Client: The target is an SCP-like protein from Strongyloidea, possibly just one domain of it: MDPPVGPLDFKYNCELELKARDHSRKCVPTASDPATRPNTEENIYVVAKSDVPNRVAAIELGVKAWWKKVRKDKPIGPALIFRDHHQSQPIRKFTKMAWATTSEIGCAVRDCGSNYVVVCHYSPGGNIVGQQIYRPGAPCGSCPANAQCNRQEGLCVLP

The starting minibinder is: MSKEALTIRALFMAFRFFLEYGLDFDKFSDKPFSKFLKEFGEDFSEDDFPERFEKKMEKFLEKYQ

Predicted structure:
Amino acid sequence: MDPPVGPLDFKYNCELELKARDHSRKCVPTASDPATRPNTEENIYVVAKSDVPNRVAAIELGVKAWWKKVRKDKPIGPALIFRDHHQSQPIRKFTKMAWATTSEIGCAVRDCGSNYVVVCHYSPGGNIVGQQIYRPGAPCGSCPANAQCNRQEGLCVLP
Amino acid sequence: MSKEALTIRALFMAFRFFLEYGLDFDKFSDKPFSKFLKEFGEDFSEDDFPERFEKKMEKFLEKYQ
């Protein structure tokens, strides 16, 4: 059976949140020990409290920063296969979020004095070498209402 | 589930929506979008969350110009 790969169906998991909270209490930018989170991937982001109005904004900046990693690295090949060399590259943070079979999340934001530390956990864990991140789609296959296809970039753009 | 948790869920569903449709997430992470996520997270049951999210996101994008 193929995993349920609805592009919009991320479920929030309070157990993932609790584990993210445990790590966030350390107030460090470094990853938790993978052995403590079987079948779970992790992203971490640090932001100055003066740069955001609240804790949810800190998470939004984290997601934006992790998204931008797709622009900083060499592209993933057209087959969208996660390769061994991607494991140490910034793009790995994007692929954890984009992983098609990952269906549950939990995040914590810790007040670490001058900074917030954002920890998000993703399950089932992706970034599996040799596996497809998500299925390739036709460029602009189904643009939402009021968006139009930019065929040169393969993106839906708002007017 | 807390309002914060529902807002976080909506944020990641928005990410998946943008990925599916090839939209630039960076263009939409602003105050109107943050307000949309908060309001969406407060107003929906988990049972129909994906379908209602998709409809609400489309309406938001209609007005984003």

Consultant: All structures and effects discussed here are model-based predictions, and none has been tested experimentally.

Client: If Glu20Ala/Asp26Glu were made in the binder, would binding to the target suffer?

Consultant: No, it is predicted to hold steady, so the starting design remains the current lead. Glu20, in the binder's first helix, rests against target Pro7, while alanine only grazes nearby residues. In the following loop, Asp26 forms salt bridges with target Lys64, Lys68 and Arg71; glutamate keeps only the last. Small gains elsewhere may offset these losses.

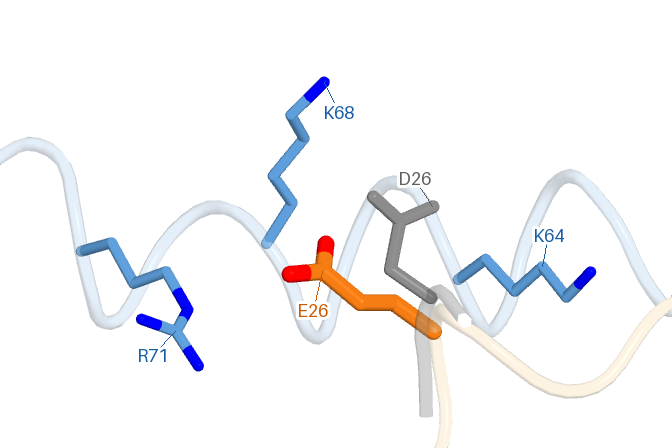
Asp26Glu beside target Lys64, Lys68 and Arg71, with the old side chain gray, the new one orange and target residues blue. Only one of the repeated predictions is pictured each time, with dashes for its possible hydrogen bonds; the text goes by what most predictions agree on, which may be fewer bonds.

Client: Would you be able to tell me whether Met1Leu/Asp26Glu damages the interface?

Consultant: No, predicted binding holds, and the lead stays. Leucine at the binder's tip lies against target Tyr12 just as methionine does, and Glu26 pairs with target Lys68 and Arg71. Both mutations preserve the original chemistry, which may be why little changes.

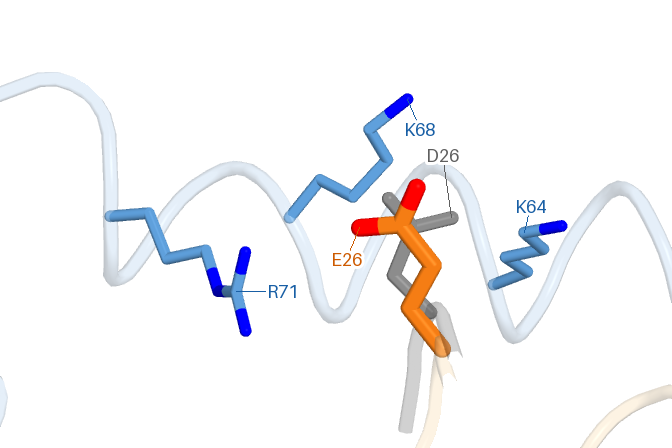
Asp26Glu with target Lys64, Lys68 and Arg71.

Client: Does the Pro50Asn variant enhance binding?

Consultant: No, predicted binding is about the same, so it isn't kept. In the binder's third helix, proline's contact with target Asp9 gives way to a hydrogen bond from asparagine to the backbone of target Leu8. Meanwhile binder Arg9 loses its salt bridge to Asp9, suggesting an even trade.

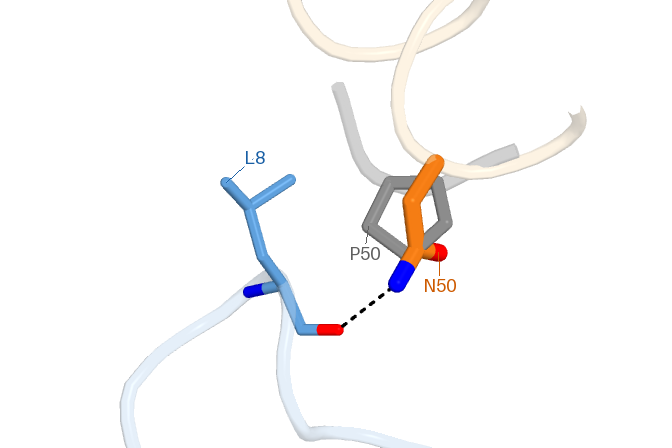
Pro50Asn near target Leu8, with the old binder laid onto the new pose.

Client: How does Phe12Val/Asp30Glu stack up against the current lead?

Consultant: Ahead of it in predicted binding, and it becomes the lead. Phe12, in the first helix, reaches a largely hydrophobic patch including target Phe10, Val63, Met97, Ile105 and Cys107. The smaller valine keeps the last two and adds target Tyr12 and Ile59. The binder shifts, bringing its Thr7 against target Val56 and its Ile8 against Arg55. Position 30, in the second helix, makes no steady contact either way. Less bulk at 12 may let the helix settle better, but the mutations' effects can't be separated.

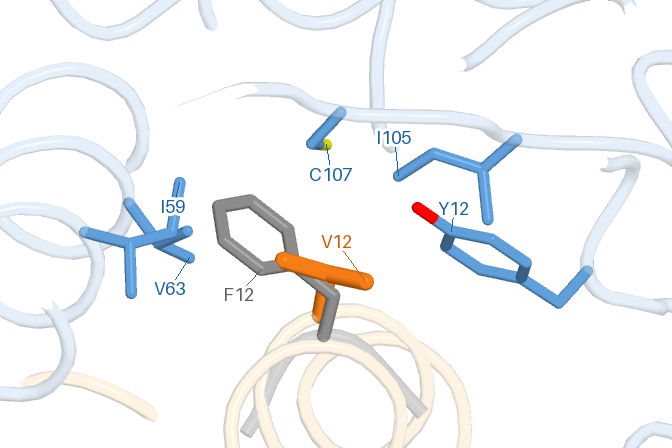
Phe12Val among target Tyr12, Ile59, Val63, Ile105 and Cys107, with the old binder laid onto the new pose.

Client: What's the verdict on Tyr21Arg?

Consultant: Unfavourable, with much weaker predicted binding. Tyr21, late in the first helix, only brushes target Gly6 and Ser142, and arginine scarcely reaches Cys156. The binder moves, and its Ile8 leaves target Arg55 and Val56. Such faint contacts at 21 don't explain so large a loss.

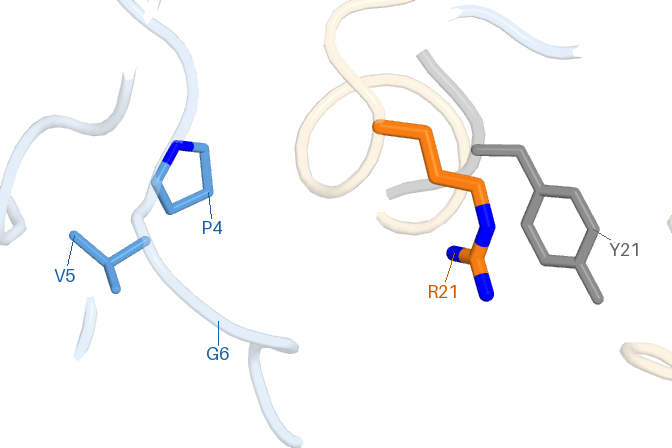
Tyr21Arg with target Pro4, Val5 and Gly6.

Client: Does Pro50Asn do anything to binding in the current lead?

Consultant: Yes, it greatly strengthens predicted binding and is carried forward. Here Pro50 has no steady contact, whereas asparagine sits against target Lys11 and Tyr12 and hydrogen-bonds to Tyr12's backbone. Binder Phe49 also meets Tyr12, and binder Glu20 settles against target Arg135. The earlier shift probably puts this backbone within reach of the amide, so a once neutral mutation now pays off.

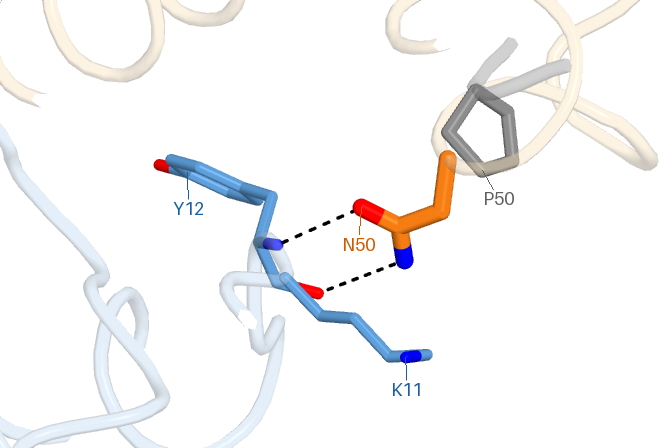
Pro50Asn with target Lys11 and Tyr12.

Client: If Met13Ser were made, would binding suffer?

Consultant: Yes, the predicted loss is large. Met13 extends from the first helix across target Phe10, Lys11 and Tyr12. Serine makes only glancing contact with Leu8 and Phe10, and the binder shifts. A short polar side chain probably can't cover this stretch of loop.

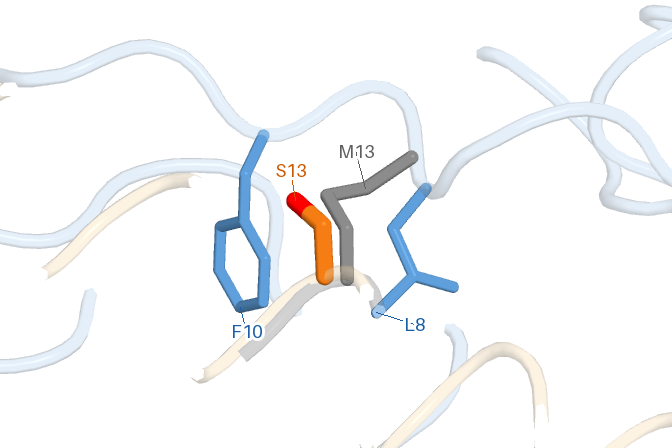
Met13Ser near target Leu8 and Phe10, with the old binder laid onto the new pose.

Client: Can you tell me whether Phe15Tyr/Glu20Ala damages the interface?

Consultant: Yes, predicted binding suffers badly. Phe15, in the first helix, nestles among target Phe10, Val63, Trp67, Met97 and Ile105; tyrosine keeps only Val63 and Trp67 and adds Lys64. Glu20 now has a salt bridge with target Arg135, but alanine merely touches Pro7. The pose changes, and either mutation could be responsible.

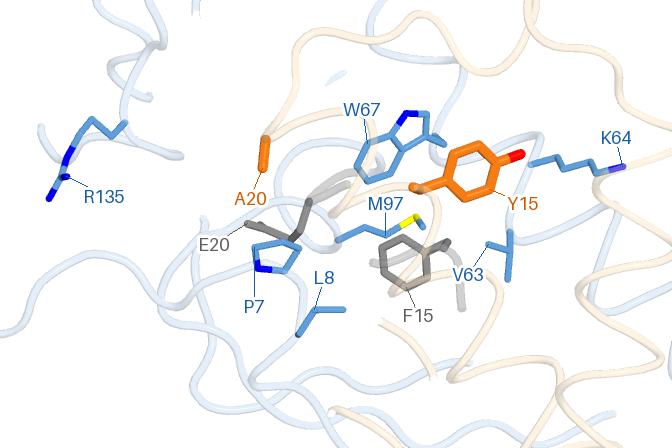
Phe15Tyr/Glu20Ala with target Pro7, Leu8, Val63, Lys64, Trp67, Met97 and Arg135.

Client: Does Glu20Ala/Asp26Glu enhance binding in the current lead?

Consultant: No, it reduces predicted binding. Glu26 keeps aspartate's salt bridge to target Lys68 and adds one to Arg71. Ala20, however, gives up the Arg135 bridge, contact with target Leu8 and a backbone hydrogen bond to Ser142. This pair is neutral in the starting design, probably because Glu20 has less to lose there.

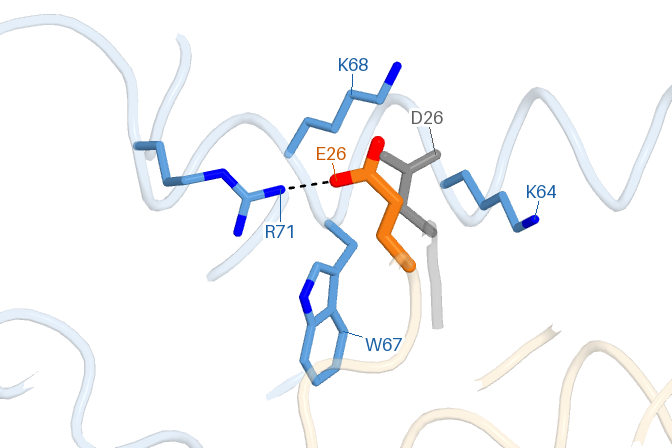
Asp26Glu with target Lys64, Trp67, Lys68 and Arg71.

Client: How does Glu20Ala alone compare with the current lead?

Consultant: Far behind it in predicted binding. Alanine again loses target Arg135, Leu8 and Ser142, and the binder shifts, drawing its Arg16 and Phe17 off Leu8. This isolates position 20 as important, and suggests that Glu26 cushions the loss when present.

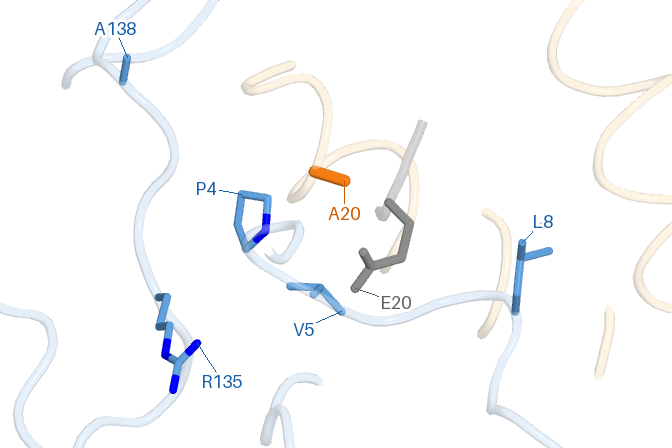
Glu20Ala with target Pro4, Val5, Leu8, Arg135 and Ala138.

Client: What's the verdict on Glu20Gln/Asp26Glu?

Consultant: Unfavourable, with weaker predicted binding. Glutamine is about glutamate's size but uncharged, and it lies against target Gly6 and Pro7 instead of pairing with Arg135. Glu26 again bridges target Lys68 and Arg71. Since glutamine fares much like alanine in this pairing, charge seems to be what position 20 needs.

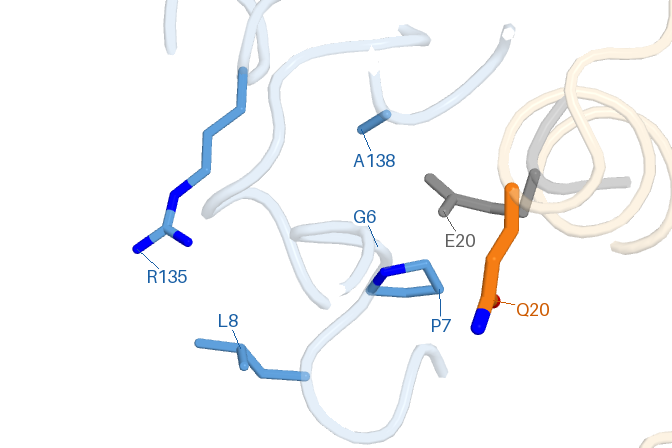
Glu20Gln with target Gly6, Pro7, Leu8, Arg135 and Ala138.

Client: Does Phe15Tyr by itself do anything to binding?

Consultant: Yes, it sharply weakens predicted binding. The ring leaves target Phe10, Met97 and Ile105 and lies against Val63, Lys64 and Trp67 as the binder shifts. The likely cause is the added hydroxyl, which is costly to bury among nonpolar side chains.

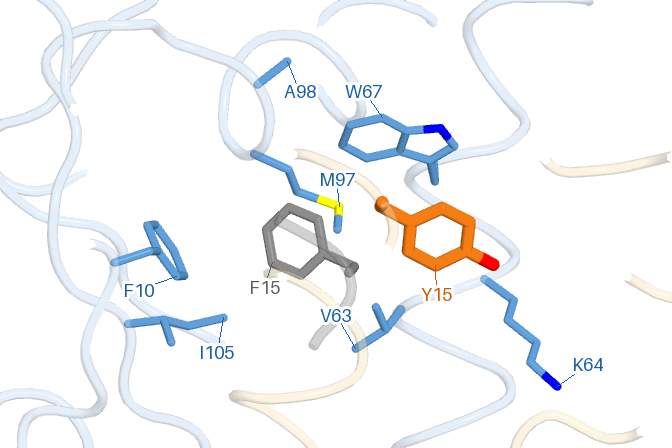
Phe15Tyr with target Phe10, Val63, Lys64, Trp67, Met97, Ala98 and Ile105.

Client: If Arg9His were made, would binding suffer?

Consultant: Yes, severely, according to the predictions. Arg9, in the first helix, lies along target Tyr12 and forms a salt bridge with Glu17. Histidine, shorter and mostly uncharged, touches target Lys11 and Tyr12 and hydrogen-bonds to Phe10's backbone. The binder moves, and that bond apparently can't replace the lost bridge.

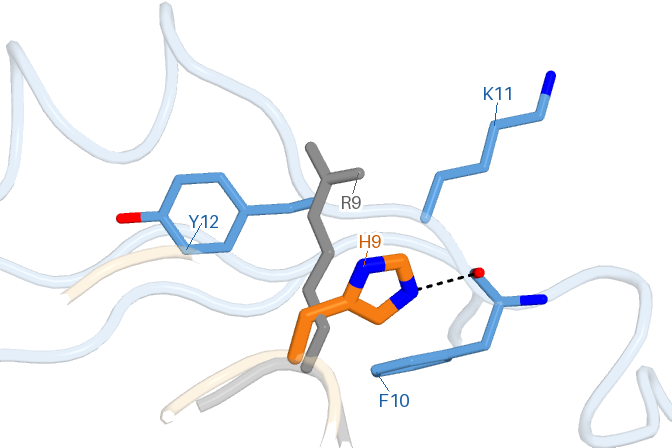
Arg9His with target Phe10, Lys11 and Tyr12, with the old binder laid onto the new pose.

Client: Could you tell me whether Arg9His/Phe15Tyr damages the interface?

Consultant: Yes, predicted binding suffers, though less than with either mutation alone. His9 trades target Glu17 for the Phe10 backbone, and Tyr15 retains only target Val63 and Trp67. Each mutation shifts the binder similarly, so their costs may overlap, but the contacts don't explain why the pair is milder.

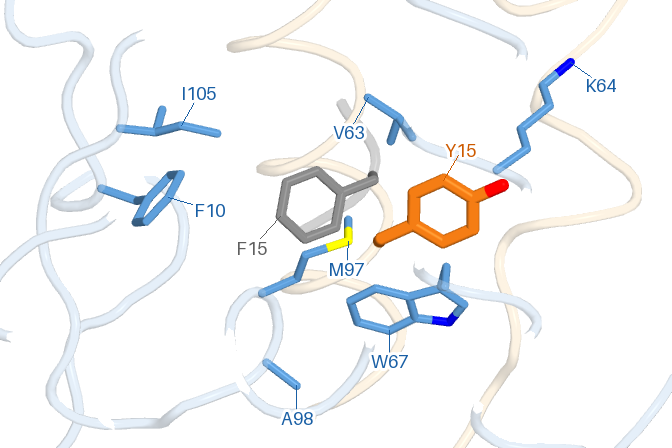
Phe15Tyr with target Phe10, Val63, Lys64, Trp67, Met97, Ala98 and Ile105.

Client: Does the Lys27Met/Phe53Leu variant enhance binding?

Consultant: No, it greatly reduces predicted binding. In the binder's loop, methionine removes a positive charge near target Arg71 and touches Leu158, which would ordinarily seem helpful. Position 53, in the third helix, has no steady target contact before or after. Yet binder Glu20 loses its packing on target Arg135 and its bond to Ser142. Phe53 might support the binder's own fold, but neither mutation can be singled out.

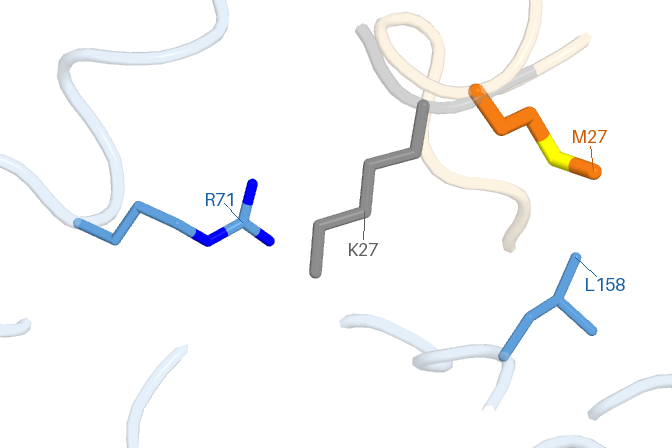
Lys27Met with target Arg71 and Leu158.

Client: How does Met13Phe stack up against the current lead?

Consultant: Far behind it in predicted binding. Phenylalanine keeps methionine's contacts with target Phe10 and Lys11 but loses Tyr12. That is a small change for so large a drop, though with serine also faring poorly, the site seems to favor a long, flexible nonpolar chain.

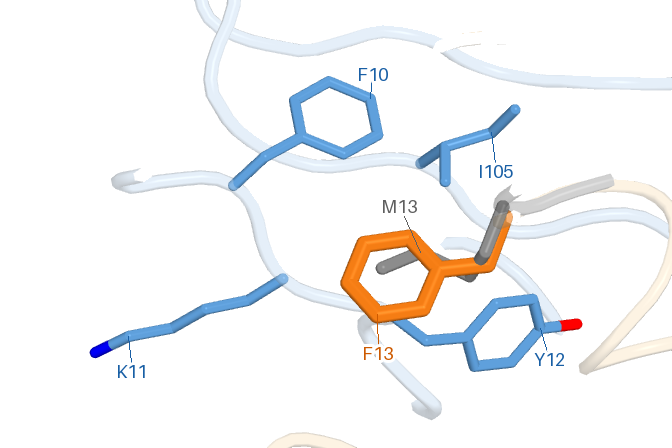
Met13Phe with target Phe10, Lys11, Tyr12 and Ile105.

Client: What's the verdict on Tyr21His?

Consultant: Unfavourable, with much weaker predicted binding. Histidine rests on target Ser142, which tyrosine only skims. Elsewhere, binder Phe15 loses target Phe10 and Ile105, and binder Asp24 loses its hydrogen bond to Trp67. As with arginine, the damage looks indirect, and local contacts don't account for it.

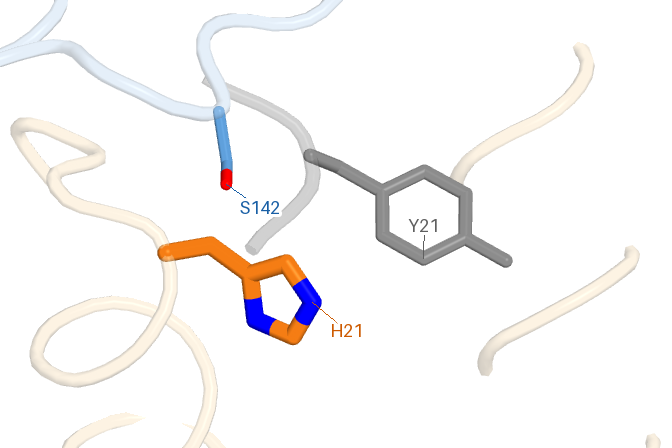
Tyr21His near target Ser142, with the old binder laid onto the new pose.

Client: Does Phe49Tyr do anything to binding at all?

Consultant: Yes, it weakens predicted binding, so the lead stays. Phe49, in the third helix, leans on target Tyr12, while tyrosine finds no steady contact. Its hydroxyl may disfavor that ring position.

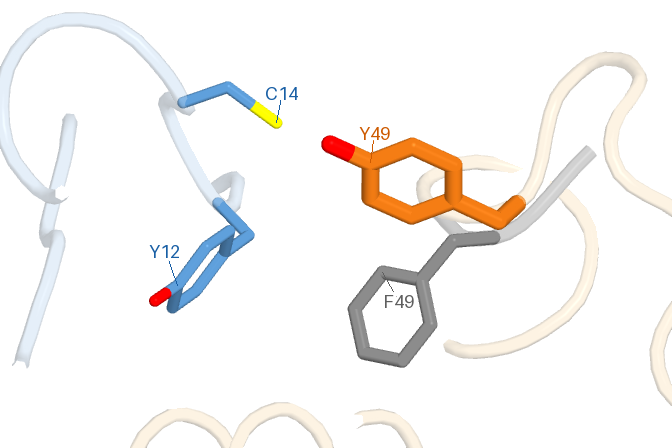
Phe49Tyr with target Tyr12 and Cys14.

Client: Which design is best overall?

Consultant: The one carrying Phe12Val/Asp30Glu/Pro50Asn, which has a confidently modelled interface and is predicted to bind far better than the start: MSKEALTIRALVMAFRFFLEYGLDFDKFSEKPFSKFLKEFGEDFSEDDFNERFEKKMEKFLEKYQ

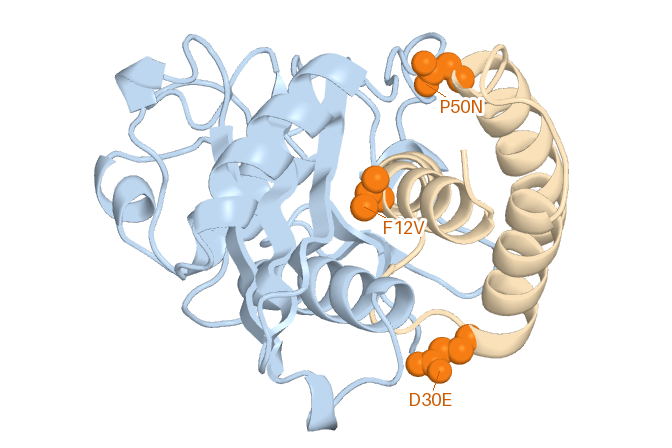
The final complex, with the target pale blue, the binder pale orange and the side chains that differ from the start as orange spheres.

Client: So what does this target want from a binder?

Consultant: The predictions favor a helix with a nonpolar center: phenylalanine at binder position 15 against target Phe10, Val63, Trp67, Met97 and Ile105, and methionine at 13 across Phe10, Lys11 and Tyr12. Valine suits position 12, though it appears only together with Glu30. From the third helix, Phe49 and Asn50 hold target Tyr12 by its side chain and backbone.

Around that center, they favor complementary charges: binder Arg9 for target Glu17, binder Glu20 for target Arg135, and an acid at 26 for target Lys68. Binder Arg16 bonds to the backbone of target Trp99, Ala100 and Thr102, but is never varied.

They argue against hydroxyls at 15 and 49, serine or a rigid ring at 13, and losing the charge at 9 or 20. They also favor keeping Tyr21 despite its faint contacts, and avoiding Lys27Met/Phe53Leu. These preferences depend on the pose, since Asn50 and Glu20 seem to matter only once the binder sits where they can reach their partners.